# A minibinder at the tryptophan site of 4-carboxymuconolactone decarboxylase

A tryptophan near the N-terminus is the landmark of this site on 4-carboxymuconolactone decarboxylase from Comamonadaceae. All structures and binding outcomes here are computed, and none has been measured.

Target sequence: MRGNRFQPLTWDVMTPEQQAMTRAVLDGKRGSMQGPYNVLLRSPEVGQLAQQFGAQTRFNSSLPLALNELAILLVASDWTAQFVWWAHRRIAEDAGLSPALIQAIATGESVPDGLQPEVKAVHQFCSELLRDKKVSDTTYASAVSQFGERGVVDLMATMSYYTLVCMSLNVDGYPLPDGAQAELFLK

Starting binder, 68 residues: GELTPEELEEIAEEADGMDEPARMDLIIRGDFISNDPEVKRAIRDALSPDPSIRNAALYKLLVIERAQ

The two are predicted to dock like this:
């Protein structure tokens, strides 16, 4: 799949730096140039750093998978990034994140009652930071209580990386797969 | 479609004779066209420094492309 602004490059038109980034991405855990890395290929030094940062946030976070995916879904909802939502909703469900919570995020409805403390802490932290560009003392204290300072930094790293991903895909006009429907409401 | 033995032999010779730009273009085309696990494995192997592993993977990628 590809968007409508950044066309795939052939090898012969790539600079040496673009070629090096392409090898690193294809040989890494991601193993594909599709999506954000086709966009980032136009700035291959940024793309190399982004693929390393992305690998850290996806595969080496101190956060449990379901909570890391919750952060990704909140960023995707904030950016109305339909492809990021589609790809990560399934991962979040498989990791055990509540379908009712996922639906509430997609529609902008109130979150369900009875969220586990760690889920509530992530949801509140991400929502305040995305809305207010800062977090209250109470929200910060709850996040540190659940995850420590390392977990709070890992949470912000995930949010930051996926903001770059959402920006890249939205600028590129990146499509949903054939047969998938947009689930995020316009905001 | 189905490939004849002669076509498969020609593909094998082509895979053995590819230079790096041709190899990388084949890999990139395969990546953008398919999410098939067989294609993903062939892409990884086509990046191998071992010529035996690399050339067998290039053969697979060419066969897959021509069967489409």
């Amino acid at each position: 799949m590809r968007g409508n602004r950044f066309q795939p490059l052939t090898w012969d038109v790539m600079t040496p730096e673009q070629q090096a980034m392409t090898r690193a991405v294809l040989d890494g855990k991601r193993g594909s140039m599709q999506g954000p890395y086709n966009v980032l290929l136009r700035s291959p030094e940024v793309g190399q750093l982004a693929q390393q940062f992305g690998a850290q946030t996806r595969f080496n976070s101190s956060l449990p998978l379901a909570l890391n995916e919750l952060a990704i879904l909140l960023v995707a909802s904030d950016w109305t990034a339909q492809f990021v939502w589609w790809a990560h909703r399934r991962i979040a469900e498989d990791a055990g994140l509540s379908p009712a919570l996922i639906q509430a995020i997609a529609t902008g409805e109130s979150v369900p009652d009875g969220l586990q403390p760690e889920v509530k802490a992530v949801h509140q932290f991400c929502s305040e930071l995305l809305r207010d560009k800062k977090v209250s003392d109470t929200t910060y204290a709850s996040a540190v209580s659940q995850f420590g300072e390392r977990g709070v930094v890992d949470l912000m790293a995930t949010m930051s990386y996926y903001t770059l991903v959402c920006m890249s895909l939205n600028v590129d006009g990146y499509p949903l797969p054939d047969g998938a429907q947009a689930e995020l409401f316009l905001k | 479609g189905e490939l004849t033995p002669e076509e498969l032999e020609e593909i094998a010779e082509e895979a053995d004779g590819m230079d790096e730009p041709a190899r990388m273009d084949l890999i990139i085309r395969g990546d953008f066209i398919s999410n098939d696990p067989e294609v993903k494995r062939a892409i990884r192997d086509a990046l191998s420094p071992d010529p035996s592993i690399r050339n067998a993977a290039l053969y697979k990628l060419l066969v897959i492309e021509r069967a489409q």

At the start, the binder's second helix sets Pro21, Met24, Asp25 and Ile28 against target Trp11, while its third helix rests Leu47 on target Leu26 and Asp27. Each mutant is made from the best design so far, and its mutations are carried forward only where stated.

## The third helix and the loop before it

From what the model says, R29F with R44K likely enhances binding. Neither binder arginine has a steady partner, whereas Lys44 hydrogen-bonds to the backbone of target Asp27 and Gly28. Phe29 makes no lasting contact in this pose, so the lysine is the more visible explanation, though the two are not tested apart. Both are kept.

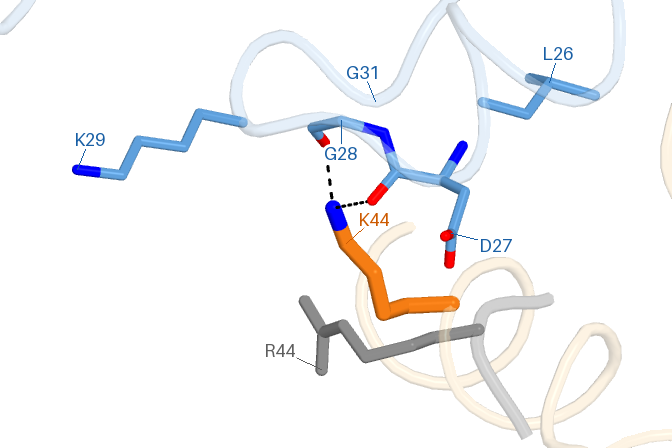
R44K near target Asp27 and Gly28, with the old side chain gray, the new one orange and target residues blue. The close-ups each come from a single predicted structure, whose polar contacts are dashed; the text goes by what most predictions agree on, which may be fewer bonds.

Owing to I33D, the complex is predicted to strengthen greatly. Neither side chain at this loop position steadily touches the target, so the effect is probably indirect. The binder shifts, bringing its Glu20 onto target Trp11, its Ile27 onto target Leu26 and its Ile28 into a backbone hydrogen bond with target Met1. Asp33 is carried forward.

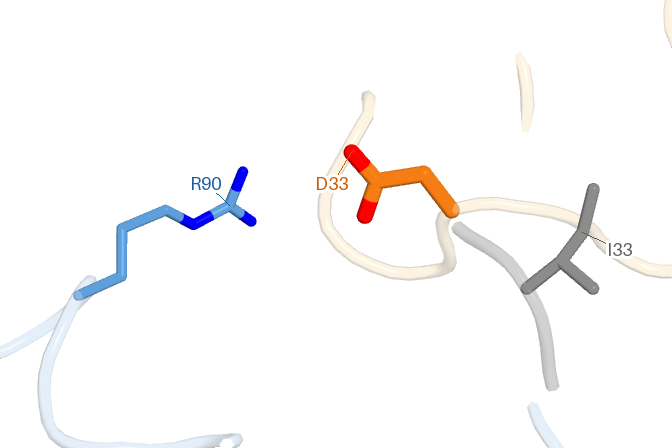
I33D with target Arg90, the old binder laid onto the new pose.

## The second helix and the target's N-terminal stretch

The P21V and F29L mutant seems, in the model, to bind less strongly than the best design so far. In the shifted pose, binder Phe29 lies across target Met1, Pro8, Leu9 and Thr10, a surface the smaller leucine only grazes. Val21 also lacks the proline's contact with target Trp11. Either loss of packing could be responsible.

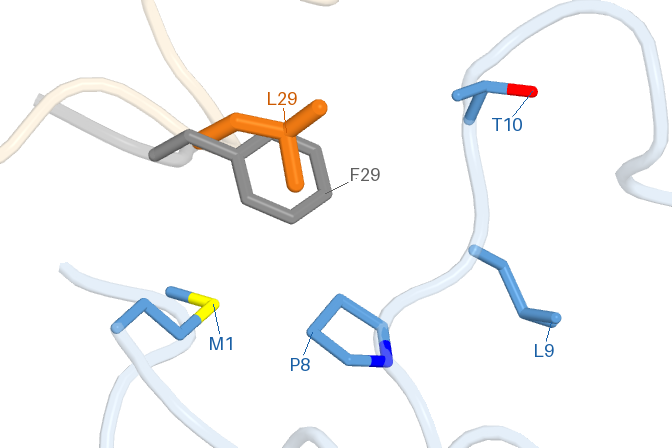
F29L beside target Met1, Pro8, Leu9 and Thr10.

The predicted outcome for I27K with L47F is a large loss. Binder Lys27 still touches target Leu26 and adds a salt bridge to target Asp27, but Phe47 leaves both residues and the pose moves. The new charge pair apparently cannot make up for the disruption.

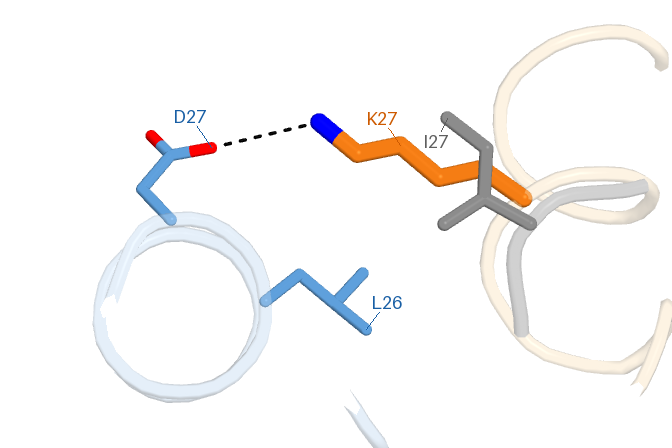
I27K beside target Leu26 and Asp27.

Introduced into the best design so far, D25L produces a large loss in computed binding. Binder Asp25 sits against target Thr10 and hydrogen-bonds to the Trp11 backbone, a bond no leucine side chain can make. That is a plausible cause, but the mutant has no reliable pose to inspect.

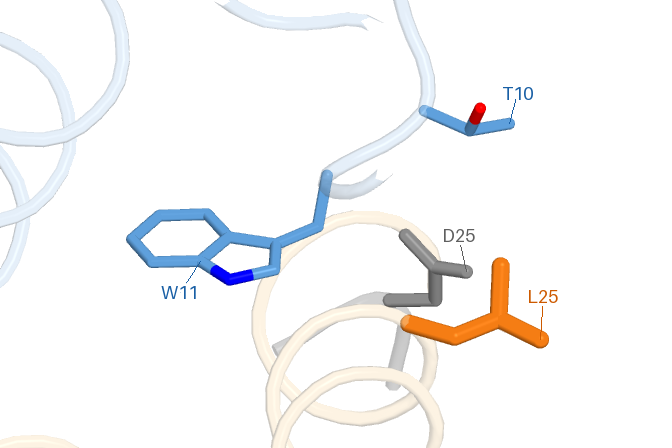
D25L beside target Thr10 and Trp11.

## Around target Leu26 and the loop that follows

According to the model, I28A with K40F likely diminishes binding. Binder Ile28 packs against target Met1 and Thr22, while alanine only brushes the surface. Phe40 trades the lysine's hydrogen bond to the target Lys29 backbone for packing against Lys29 and Gly31. This mutant alone cannot assign the cost.

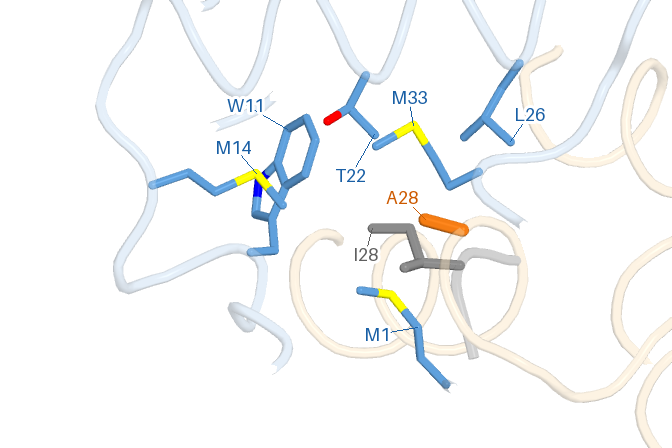
I28A among target Met1, Trp11, Thr22, Leu26 and Met33.

With I27L and K40F, the modelled complex strengthens. Binder Leu27 stays on target Leu26, and Phe40 again covers target Lys29 and Gly31. Nearby, binder Ser34 gains a hydrogen bond to the target Arg30 backbone and touches Gly31, while binder Lys44 forms a salt bridge with target Asp27. Since both mutants share K40F, the previous loss probably stems from I28A. Leu27 and Phe40 are kept.

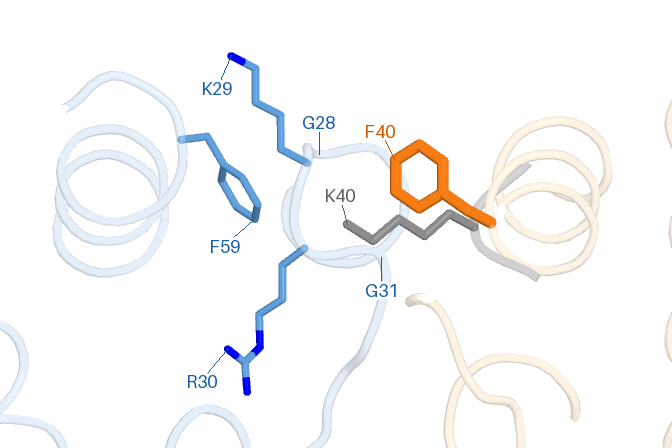
K40F at the target loop from Gly28 to Gly31.

## The hydrophobic contacts and their charged rim

The E20Y mutant is expected to bind less strongly than the best design so far. Tyrosine packs against target Trp11 but gives up the glutamate's salt bridge to target Arg23, and binder Lys44 loses its salt bridge too. Charge pairing seems more useful here than another ring.

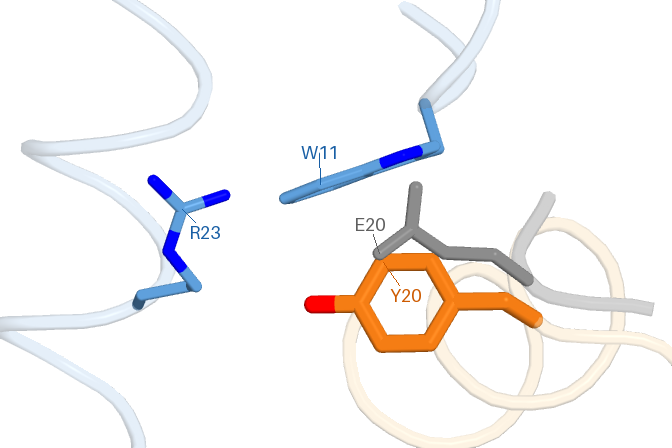
E20Y beside target Trp11 and Arg23.

For F40I with L47S, the computed outcome is a loss. Binder Ile40 only skims the target loop that phenylalanine covers, and Ser47 has no steady hold on target Leu26 or Asp27. Both replacements are smaller and probably leave the third helix less well seated.

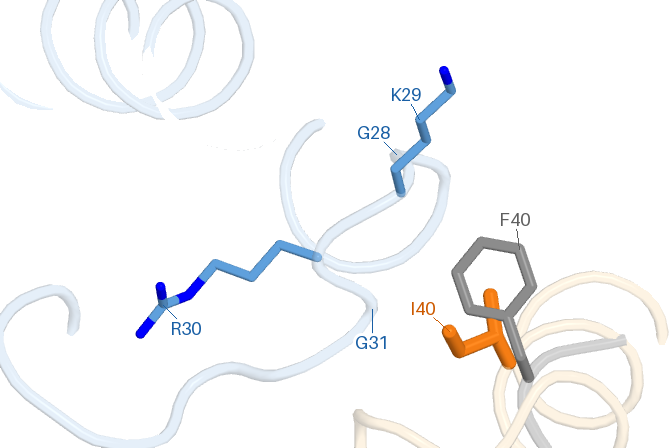
F40I at the target loop from Gly28 to Gly31.

Together, I28F and I43G produce a large predicted loss in binding. Binder Phe28 reaches target Met14, Met33, Asn38 and Leu41 in place of Met1, Trp11 and Thr22. Glycine removes the contact of binder Ile43 with target Leu26 and may also loosen the helix. Their separate shares are unknown.

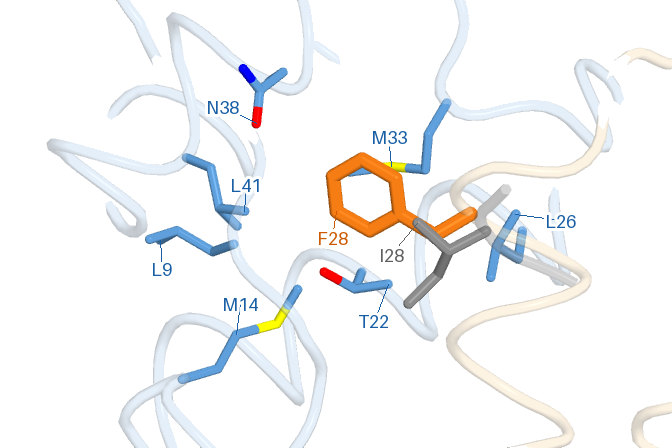
I28F among target Met14, Thr22, Met33, Asn38 and Leu41.

The model suggests that E20D with L47F diminishes binding. Aspartate keeps the charge but loses the salt bridge to target Arg23, presumably for lack of reach, and the binder's own Arg23 now lies near that like charge. Phe47 retains the packing against target Leu26 and Asp27, so the contacts point toward position 20 without isolating it.

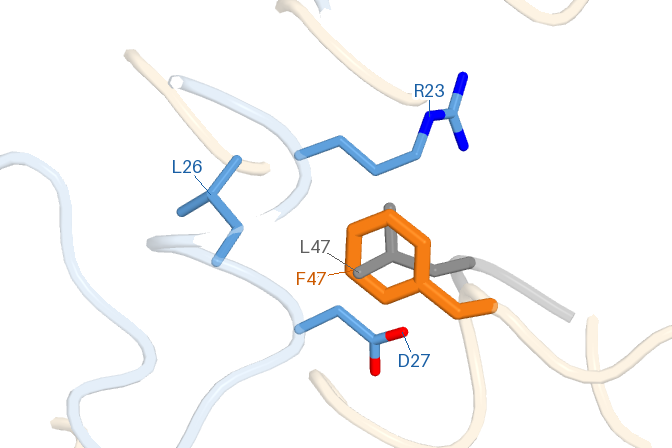
L47F beside target Arg23, Leu26 and Asp27.

Owing to P21D and F29R, the predicted complex weakens. Binder Asp21 replaces the proline's packing with a negative charge near target Asp12. Arg29 makes a backbone hydrogen bond with target Met1 but does not cover the surface as phenylalanine does. Repulsion and lost packing may both contribute.

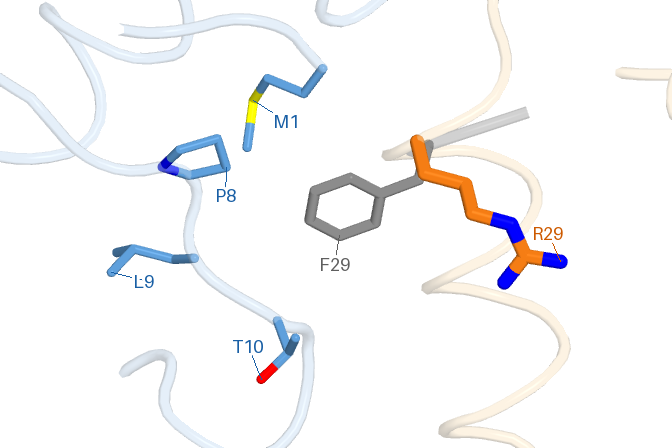
F29R beside target Met1, Pro8, Leu9 and Thr10.

It seems from the model that the E20D and M24G mutant binds far less strongly. The salt bridge to target Arg23 disappears again, and glycine cannot replace the methionine that spans target Trp11 and Arg23. The loss exceeds that of the other E20D mutant, suggesting that binder Met24 matters for packing, helix stability or both.

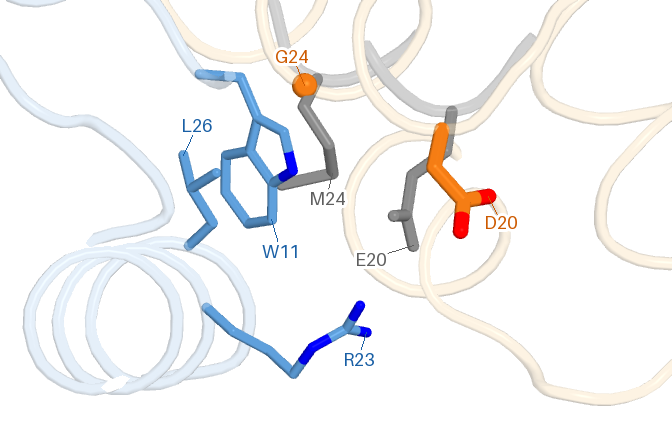
M24G and E20D near target Trp11, Arg23 and Leu26.

## The patches at target Pro8 and Asp27

Against the best design so far, the computed outcome for F29W with L47N is a large loss. Binder Trp29 keeps target Pro8, Leu9 and Thr10 but loses Met1. The polar Asn47 lets go of target Leu26 and Asp27, and the binder's Lys44 salt bridge breaks, so both helices give up contacts.

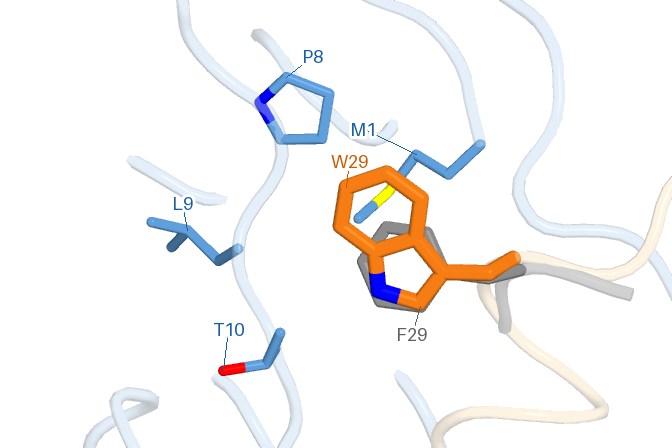
F29W beside target Met1, Pro8, Leu9 and Thr10.

Introduced with L47Y, F29W produces a large loss in modelled binding. Here binder Trp29 reaches target Arg2 and Asn38 and hydrogen-bonds to the Leu9 backbone, yet both it and binder Ile28 lose target Met1. Tyr47 holds only target Leu26. The tryptophan may be too bulky, although both mutants carrying it also replace Leu47.

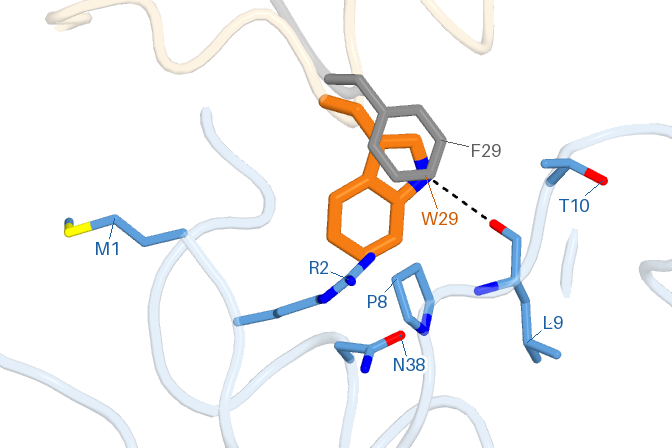
F29W among target Met1, Arg2, Pro8, Leu9 and Asn38.

## The acidic residues and the Trp11 backbone

From what the model says, P21D with L47K likely diminishes binding. Binder Asp21 again approaches target Asp12. Lys47 forms a salt bridge with target Asp27, but binder Lys44 loses its own, so leucine's packing appears to be given up for a charge pair that merely moves.

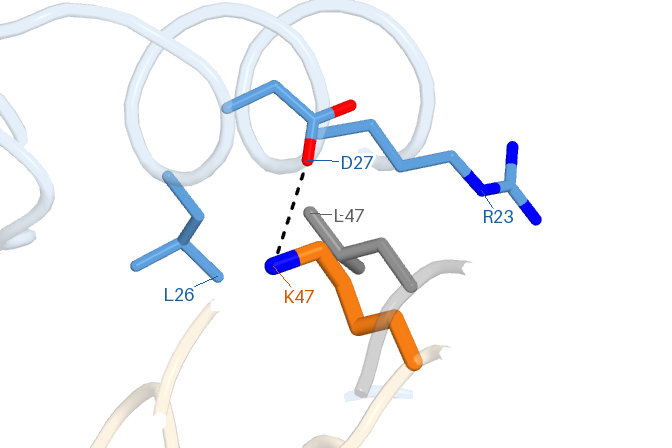
L47K beside target Arg23, Leu26 and Asp27.

With D25E and I43L, the complex is expected to weaken. Binder Glu25 preserves the hydrogen bond to the target Trp11 backbone, whereas Leu43 leaves target Leu26 and scarcely reaches Gly31. Side-chain shape at position 43 may be the issue, though the longer acid could also contribute.

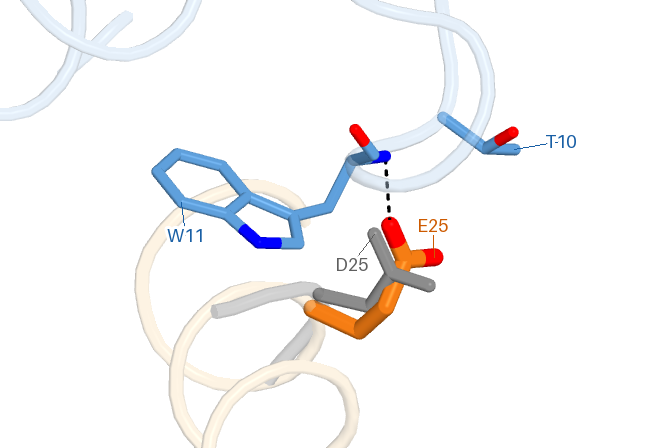
D25E beside target Thr10 and Trp11.

## The interface as a whole

The best design overall carries I27L, R29F, I33D, K40F and R44K. It is predicted to bind far better than the start, with a confidently modelled interface.

Final sequence: GELTPEELEEIAEEADGMDEPARMDLLIFGDFDSNDPEVFRAIKDALSPDPSIRNAALYKLLVIERAQ

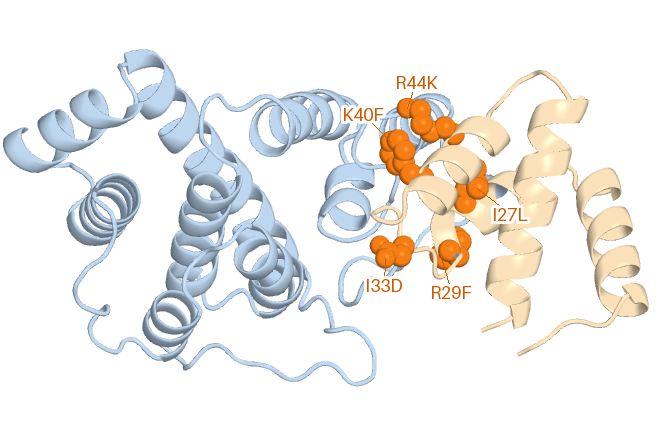
The final complex, target pale blue and binder pale orange, with side chains that differ from the start as orange spheres.

On the binder's second helix, the predictions favor nonpolar Pro21, Met24 and Ile28 around target Trp11, and Phe29 across the target's N-terminal stretch. They also favor Asp25 to bond with the Trp11 backbone, and Glu20, an acid long enough to reach target Arg23.

Around target Leu26, they favor the binder's aliphatic Leu27, Ile43 and Leu47, with Phe40 on the adjoining target loop and Lys44 paired with target Asp27. In the binder's own loop, aspartate is strongly preferred to isoleucine at position 33 despite making no steady contact.

The predictions disfavor leucine at binder position 25 and tyrosine at 20. On the less certain evidence of paired mutations, they also argue against an acid near target Asp12, stripping the side chain at binder position 24, 28 or 43, enlarging 28 or 29, and replacing Leu47.